Scientist: How does a helical minibinder grip a site that mixes greasy side chains, charges and exposed backbone? This one is on an ASCH domain-containing protein from unclassified Candidatus Micrarchaeota.

Target: MKAKKFCIEDAFRVEKNNELLLISIQPRFSELILNGEKTVELRKRLPKKLPKFAIVYESAPKKQATFLIKIKKFDAAPAKVIWERYRNKCAISKTYFNEYYRGSKQSVALIIEKVLPLEKSISRKILQSYGLTPPQDYRYAPKEIVMDIARR

Starting binder: QSLREIKREFRRQYRKQRRLFRKIMKKIKSSSLRRWIRKQYSRLMRKFRKFFRKVNSGSSSSLDELKQELNKYFRIFKWNFKNYRDLAQ

Computed backbone of the complex, before any changes:
């Protein structure tokens, strides 16, 4: 019983906010996160609240949440500064980075402390049935809703 | 700073990572957690072996590029070892 809920219960034990992040990541990048090749995830805006944990939803073709990350910190700065700091940790080319941030006023680096298993993956359909449609950027996922999903 | 040195460091790191992985797996009682860690470890080691085959096959990469890629794997292994150790607690 406790082994099947290990990673979500651990996240709640240390997460002081009532919410986790839910973030969408393409499967090709999530594989790089899972194997430690990509330790920085890049975004265009800083969330107002900064939870220490995120549920990773893998977009098409997987269309399911498959793991958690523990977040070390968020680093917001101009794109040039973010590239200089994290170019060796974000697992993308400079060309891809420049195109992603074309026209953006700032870059946000989400620094990954560690990856945590999710005992049972959560389909897009299940997420939607709990009102947690996966976002383009960040959205919050209330702890009680995440626990209700994990107890299914 | 030769190709021979790169191959020697590869073999040393490969043996080290196999040894560390065995130690961590002995500490883990949960079969689901062992299975999850083994999946990630196997993927990483497969990439590391593919890199070594590139080195042996006369890759077009310069020695500096091969050394940089090897050093990248050192950083990845260090990060993963910390992650697996924390999960084993």
């Amino acid at each position: 019983m406790k082994a099947k809920k290990f990673c979500i219960e651990d996240a709640f034990r240390v997460e002081k906010n009532n919410e986790l992040l839910l973030i969408s990541i393409q499967p090709r990048f999530s594989e790089l996160i899972l194997n430690g090749e990509k330790t920085v995830e890049l975004r265009k805006r800083l969330p107002k609240k900064l939870p220490k944990f995120a549920i990773v939803y893998e977009s098409a073709p997987k269309k399911q949440a498959t793991f958690l990350i523990k977040i070390k910190k968020f680093d917001a700065a101009p794109a040039k500064v973010i590239w200089e700091r994290y170019r060796n940790k974000c697992a993308i080319s400079k060309t891809y980075f420049n195109e992603y941030y074309r026209g953006s006023k700032q870059s946000v680096a989400l620094i990954i402390e560690k990856v945590l298993p999710l005992e049972k993956s959560i389909s897009r359909k299940i997420l939607q049935s709990y009102g947690l449609t996966p976002p383009q950027d960040y959205r919050y996922a209330p702890k009680e809703i995440v626990m209700d999903i994990a107890r299914r | 700073q030769s190709l021979r040195e790169i191959k020697r460091e590869f073999r040393r790191q490969y043996r080290k990572q196999r040894r560390l992985f065995r130690k961590i797996m002995k500490k883990i009682k949960s079969s689901s957690l062992r299975r999850w860690i083994r999946k990630q470890y196997s993927r990483l080691m497969r990439k590391f072996r593919k890199f070594f085959r590139k080195v042996n096959s006369g890759s077009s990469s310069s020695l500096d590029e091969l050394k940089q890629e090897l050093n990248k794997y050192f950083r990845i292994f260090k990060w993963n070892f910390k992650n697996y150790r924390d999960l084993a607690q």

Colleague: It has to cover the nonpolar parts while leaving polar groups a partner or access to water. All structures and outcomes here are computed, not measured. Each design is compared with the parent, the best binder so far.

Scientist: Any binding benefit from Trp36Leu with Leu44Thr, in the binder's second helix?

Colleague: None. They're a large predicted liability. Trp36 spreads over the target's Leu34, Val115, Leu116 and Pro117, whereas leucine only grazes Pro117. Position 44 brushes target Asn35 either way, and binder Asn83 loses its hydrogen bond to target Val115's backbone. Losing the broad ring probably matters, though neither substitution is isolated.

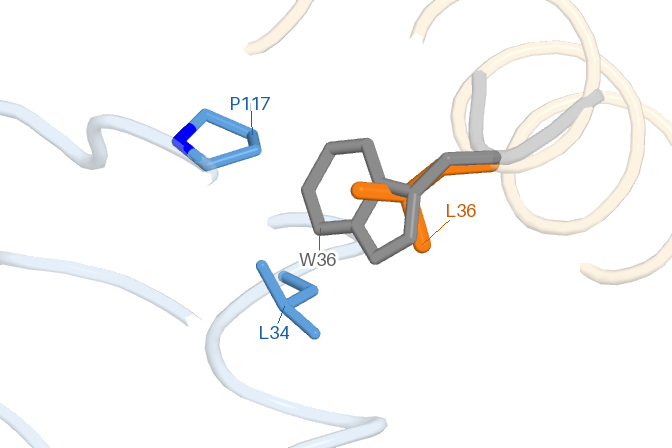
Trp36Leu near target Leu34 and Pro117, with the old binder laid onto the new pose, the old side chain gray, the new orange and target residues blue. The close-ups each come from a single predicted structure, whose polar contacts are dashed; some don't hold up in repeat predictions, and the text doesn't count them.

Scientist: Does Trp79Leu, in the third helix, make the binder stickier?

Colleague: No, far less sticky in the prediction. Trp79 lies against the target's Gly36, Thr39, Lys114 and Val115; leucine hardly reaches Gly36 and Thr39. Binder Trp36 also loses target Leu116. Being hydrophobic is apparently not enough here.

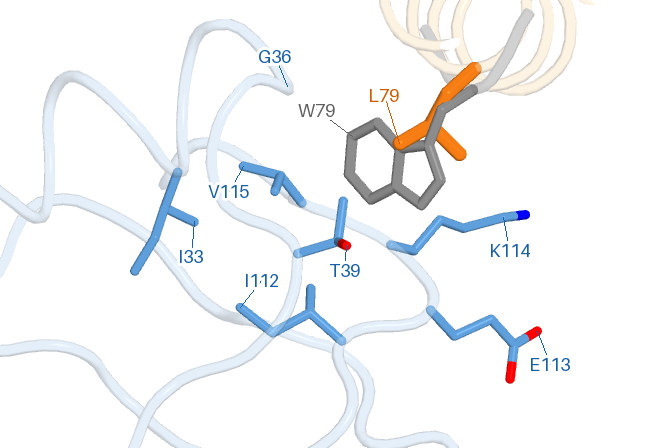
Trp79Leu amid target Gly36, Thr39, Lys114 and Val115.

Scientist: Tell me what Ser30Leu with Trp79Lys does to affinity.

Colleague: It lowers predicted affinity sharply. Loop position 30 trades a glancing touch on target Ala3 for contact with Phe6. Lys79 keeps target Thr39 and hydrogen-bonds to Glu113's backbone, but gives up Gly36, Lys114 and Val115. The gains seem poor compensation for a ring.

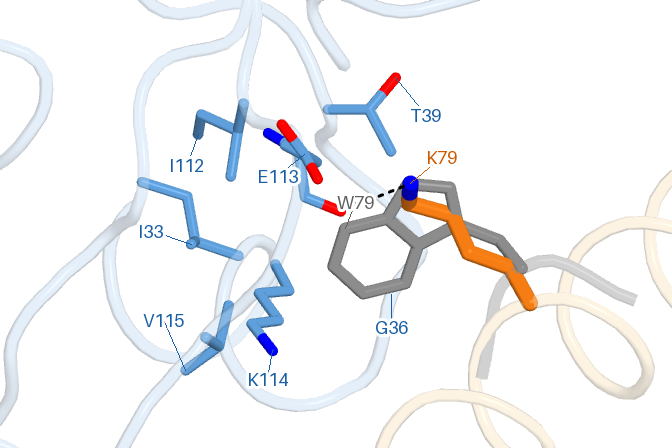
Trp79Lys near target Thr39, Glu113 and Val115.

Scientist: True or false: with Gln40Arg, the binder no longer binds as well as the parent.

Colleague: False; it's predicted to bind about as well. Both side chains rest on target Leu34 from the second helix, presumably through their methylene groups. The parent stays.

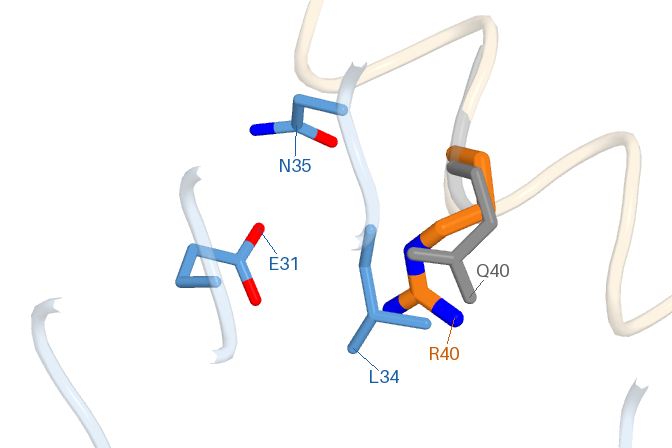
Gln40Arg beside target Glu31, Leu34 and Asn35.

Scientist: Any benefit from Leu33Lys with Lys47Glu?

Colleague: None; predicted binding is much worse. In the parent's second helix, Leu33 meets target Pro117 and Lys47 forms a salt bridge with target Glu37. This design can't be placed reliably, so its contacts are unknown. Charge at a greasy contact and repulsion between glutamates are both plausible causes.

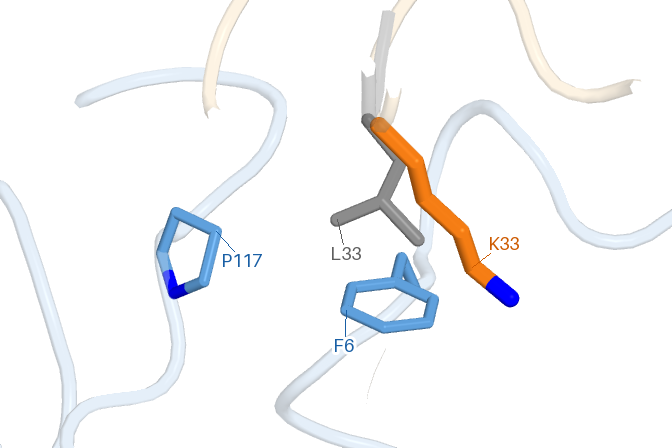
Leu33Lys with target Phe6 and Pro117.

Scientist: Do Gln13Leu and Ile76Ala make it stickier?

Colleague: Yes, stickier by prediction, and this becomes the parent. Position 13, in the first helix, has no lasting target contact before or after. In the third helix, Ile76 touches target Gly36 and Glu37, and alanine keeps Glu37. Binder Leu44 now settles against target Asn35 and Glu37, and binder Asn80 hydrogen-bonds to Gly36's backbone. A smaller side chain may let the helices sit closer, but Leu13 could contribute too.

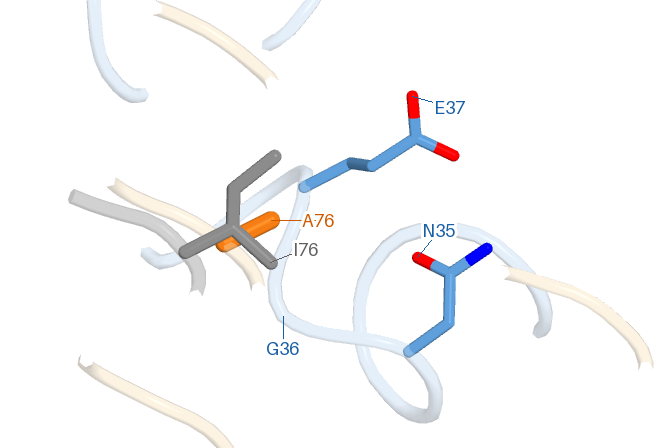
Ile76Ala beside target Asn35, Gly36 and Glu37.

Scientist: What do Leu87Tyr and Ala88Phe, ending the third helix, do to affinity?

Colleague: They lower it, as modelled. Tyr87 exchanges target Pro117 for Phe6, Leu116 and a hydrogen bond to Val115's backbone, while position 88 only skims the target's N-terminus either way. Binder Trp36, Trp79 and Asn80 lose their links to target Leu116, Ile112 and Gly36, respectively. The added bulk may disturb the wider fit.

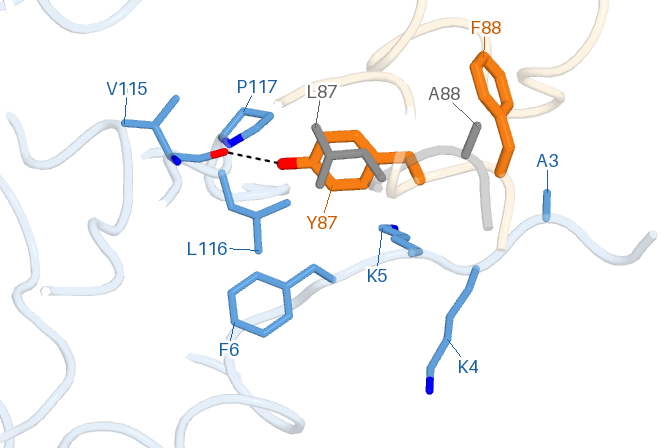
Leu87Tyr and Ala88Phe near target Lys4, Phe6, Val115 and Pro117.

Scientist: True or false: Arg43Lys with Leu44Ile binds less well than the parent.

Colleague: False; predicted binding is about equal, and the parent stays. Lys43 drops arginine's contact with target Glu31, but also its proximity to the like-charged target Lys62, so the effects may cancel. Ile44, similar in size to leucine, keeps target Asn35 and Glu37.

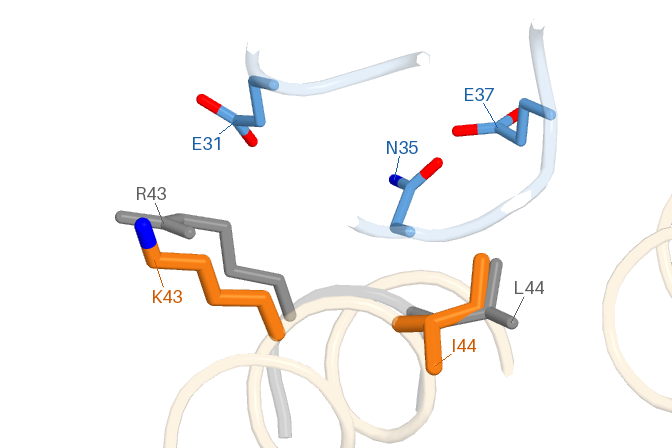
Arg43Lys and Leu44Ile near target Glu31, Asn35 and Glu37.

Scientist: Any benefit from Ala76Gly with Gln89Lys?

Colleague: None. The predicted penalty is large. Gly76 loses target Glu37 and just brushes Asn35 and Gly36, while terminal Lys89 loses faint contacts with target Lys2 and Lys4. Binder Arg43, Leu44 and Asn80 each shed an interaction. Glycine offers little to pack and tends to loosen helices, though Lys89 may also be repelled.

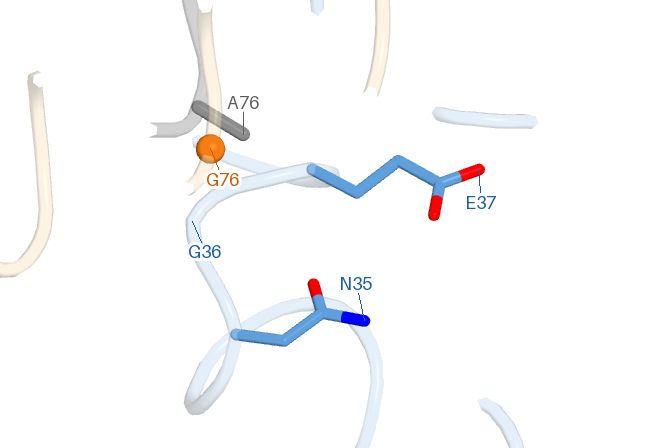
Ala76Gly beside target Asn35, Gly36 and Glu37.

Scientist: Is it stickier with Ala76Val and Leu87Phe?

Colleague: No, less sticky, the prediction says. Val76 adds target Gly36, and Phe87 adds target Phe6 and Leu116. Yet binder Leu44 loses target Asn35 and Glu37, and binder Trp79 loses Ile112. Either larger side chain could be propping the interface apart.

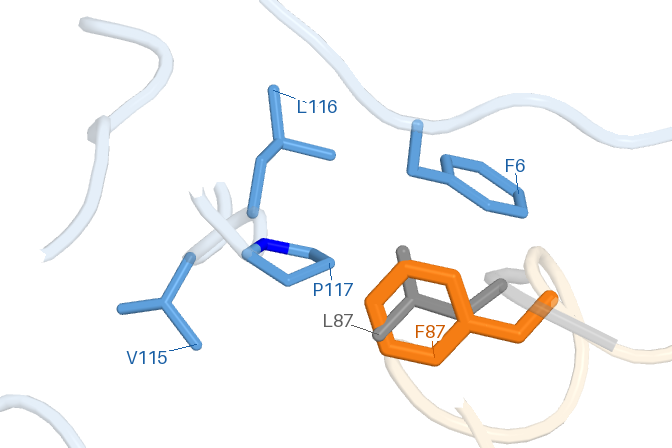
Leu87Phe against target Phe6, Leu116 and Pro117.

Scientist: Tell me what Gln40Tyr with Leu87Lys does to affinity.

Colleague: It's expected to fall steeply. The parent's Gln40 and Leu87 cover target Leu34 and Pro117, but this design's position is too uncertain to read contacts. A ring might crowd position 40, or lysine might suit the nonpolar patch poorly.

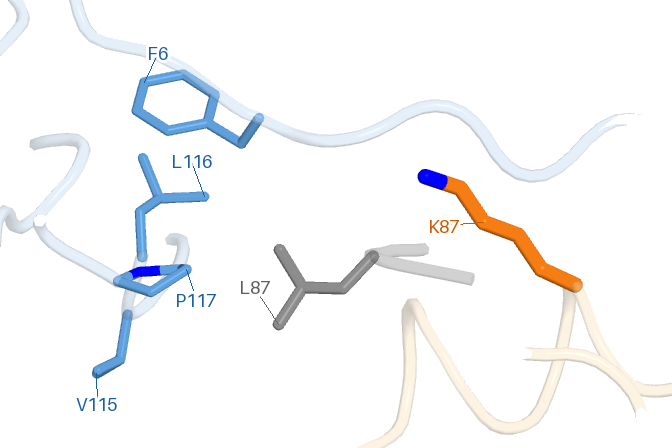
Leu87Lys near target Phe6 and Pro117, with the variant laid onto the earlier design's pose.

Scientist: True or false: with Trp79Phe, it no longer matches the parent's binding.

Colleague: False; it's predicted to bind better, making this the new parent. Phenylalanine keeps the target's Gly36, Thr39, Ile112 and Val115, trading Lys114 for Glu113, and binder Arg75 gains target Asn88. Given the leucine and lysine designs, I infer that this spot suits a flat ring, and the smaller one fits more comfortably.

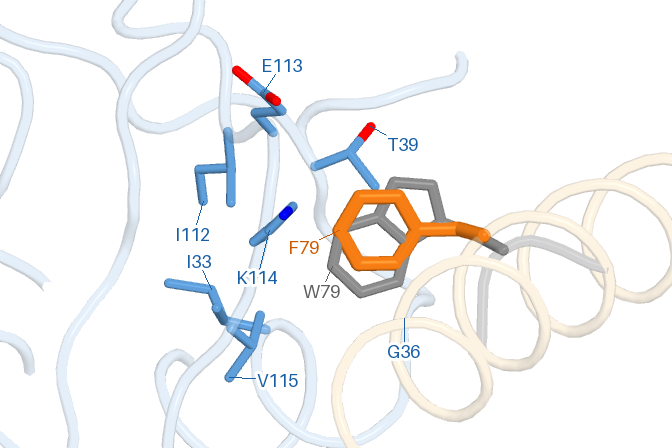
Trp79Phe amid target Gly36, Thr39, Ile112, Glu113 and Val115.

Scientist: Any benefit from Leu33Lys alone?

Colleague: None; it's a predicted liability. Leu33 now lies against target Phe6, and so does lysine, but binder Arg75 loses target Asn88 and binder Asp86 loses target Lys114. Leucine is probably the better nonpolar partner, although the local contact doesn't explain those distant losses.

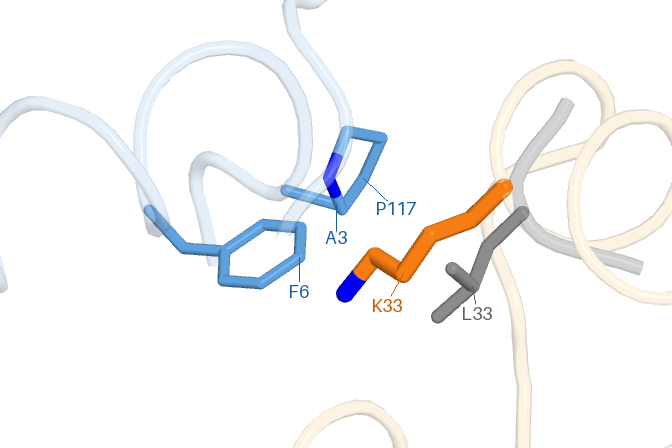
Leu33Lys near target Ala3, Phe6 and Pro117.

Scientist: Does Gln40Arg make this parent stickier?

Colleague: No, about equally sticky as modelled, so it isn't kept. Arginine again holds target Leu34, and binder Leu44 slips off target Asn35 at no evident cost.

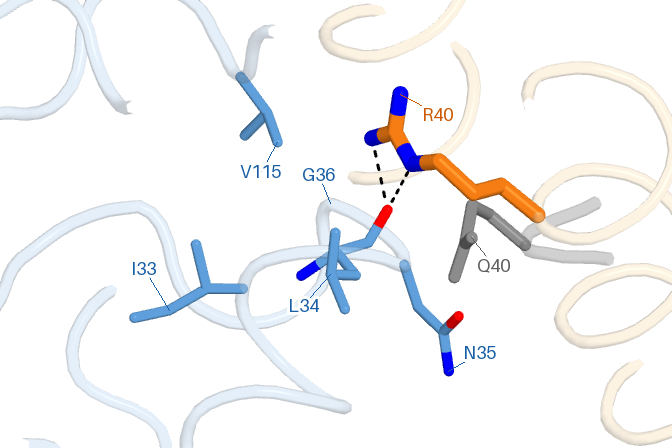
Gln40Arg beside target Leu34 and Asn35.

Scientist: And what does Tyr41Gln do to affinity?

Colleague: It leaves predicted affinity essentially unchanged, and the parent stands. Neither residue at this second-helix position steadily touches the target, which likely explains it.

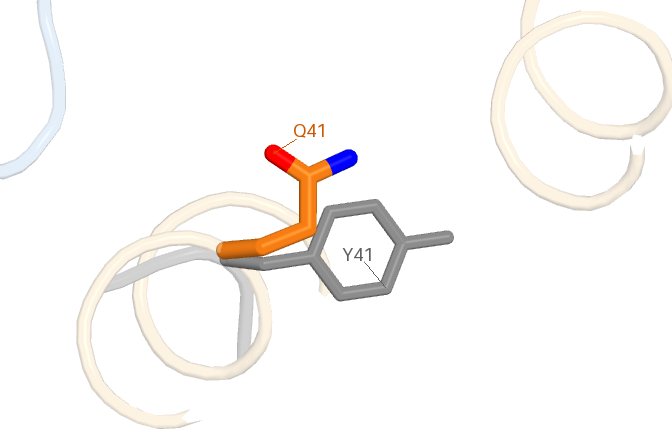
Tyr41Gln, with no target residue close enough to draw.

Scientist: Which design is best overall?

Colleague: The one carrying Gln13Leu, Ile76Ala and Trp79Phe. It's predicted to bind better than the start, with a confidently modelled interface.

Final binder: QSLREIKREFRRLYRKQRRLFRKIMKKIKSSSLRRWIRKQYSRLMRKFRKFFRKVNSGSSSSLDELKQELNKYFRAFKFNFKNYRDLAQ

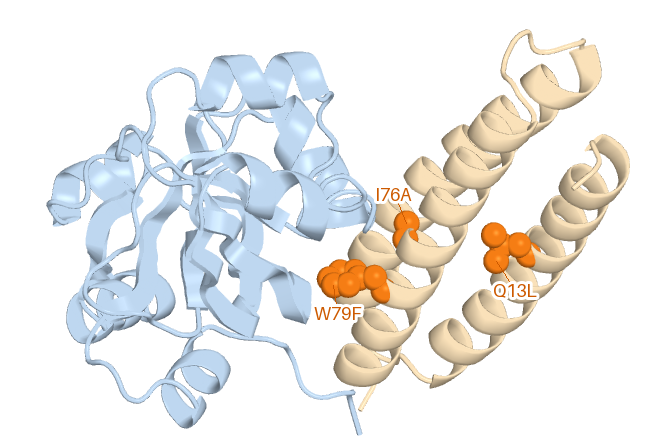
The final complex, with the target pale blue, the binder pale orange and side chains differing from the start as orange spheres.

Scientist: So what does this target want?

Colleague: The predictions favor aromatic anchors: binder Trp36 across target Leu34 and Val115 to Pro117, and binder Phe79 between target Gly36, Thr39 and the Ile112 to Val115 strand. They favor leucines at binder positions 33 and 87, by target Phe6 and Pro117, and alanine at 76, against target Gly36 and Glu37.

Around these, the best design pairs binder Lys47 with target Glu37 and binder Asp86 with target Lys114, while binder Asn80 and Asn83 hydrogen-bond to target backbone. Binder positions 40 and 41 tolerate arginine and glutamine, respectively.

The clearest things to avoid in the binder are leucine at 79 and lysine at 33. Paired substitutions also caution against shrinking Trp36, reversing Lys47's charge, glycine or branched residues at 76, lysine at 79, and rings or lysine at 87. Extra local contact isn't favored when it costs the fit elsewhere.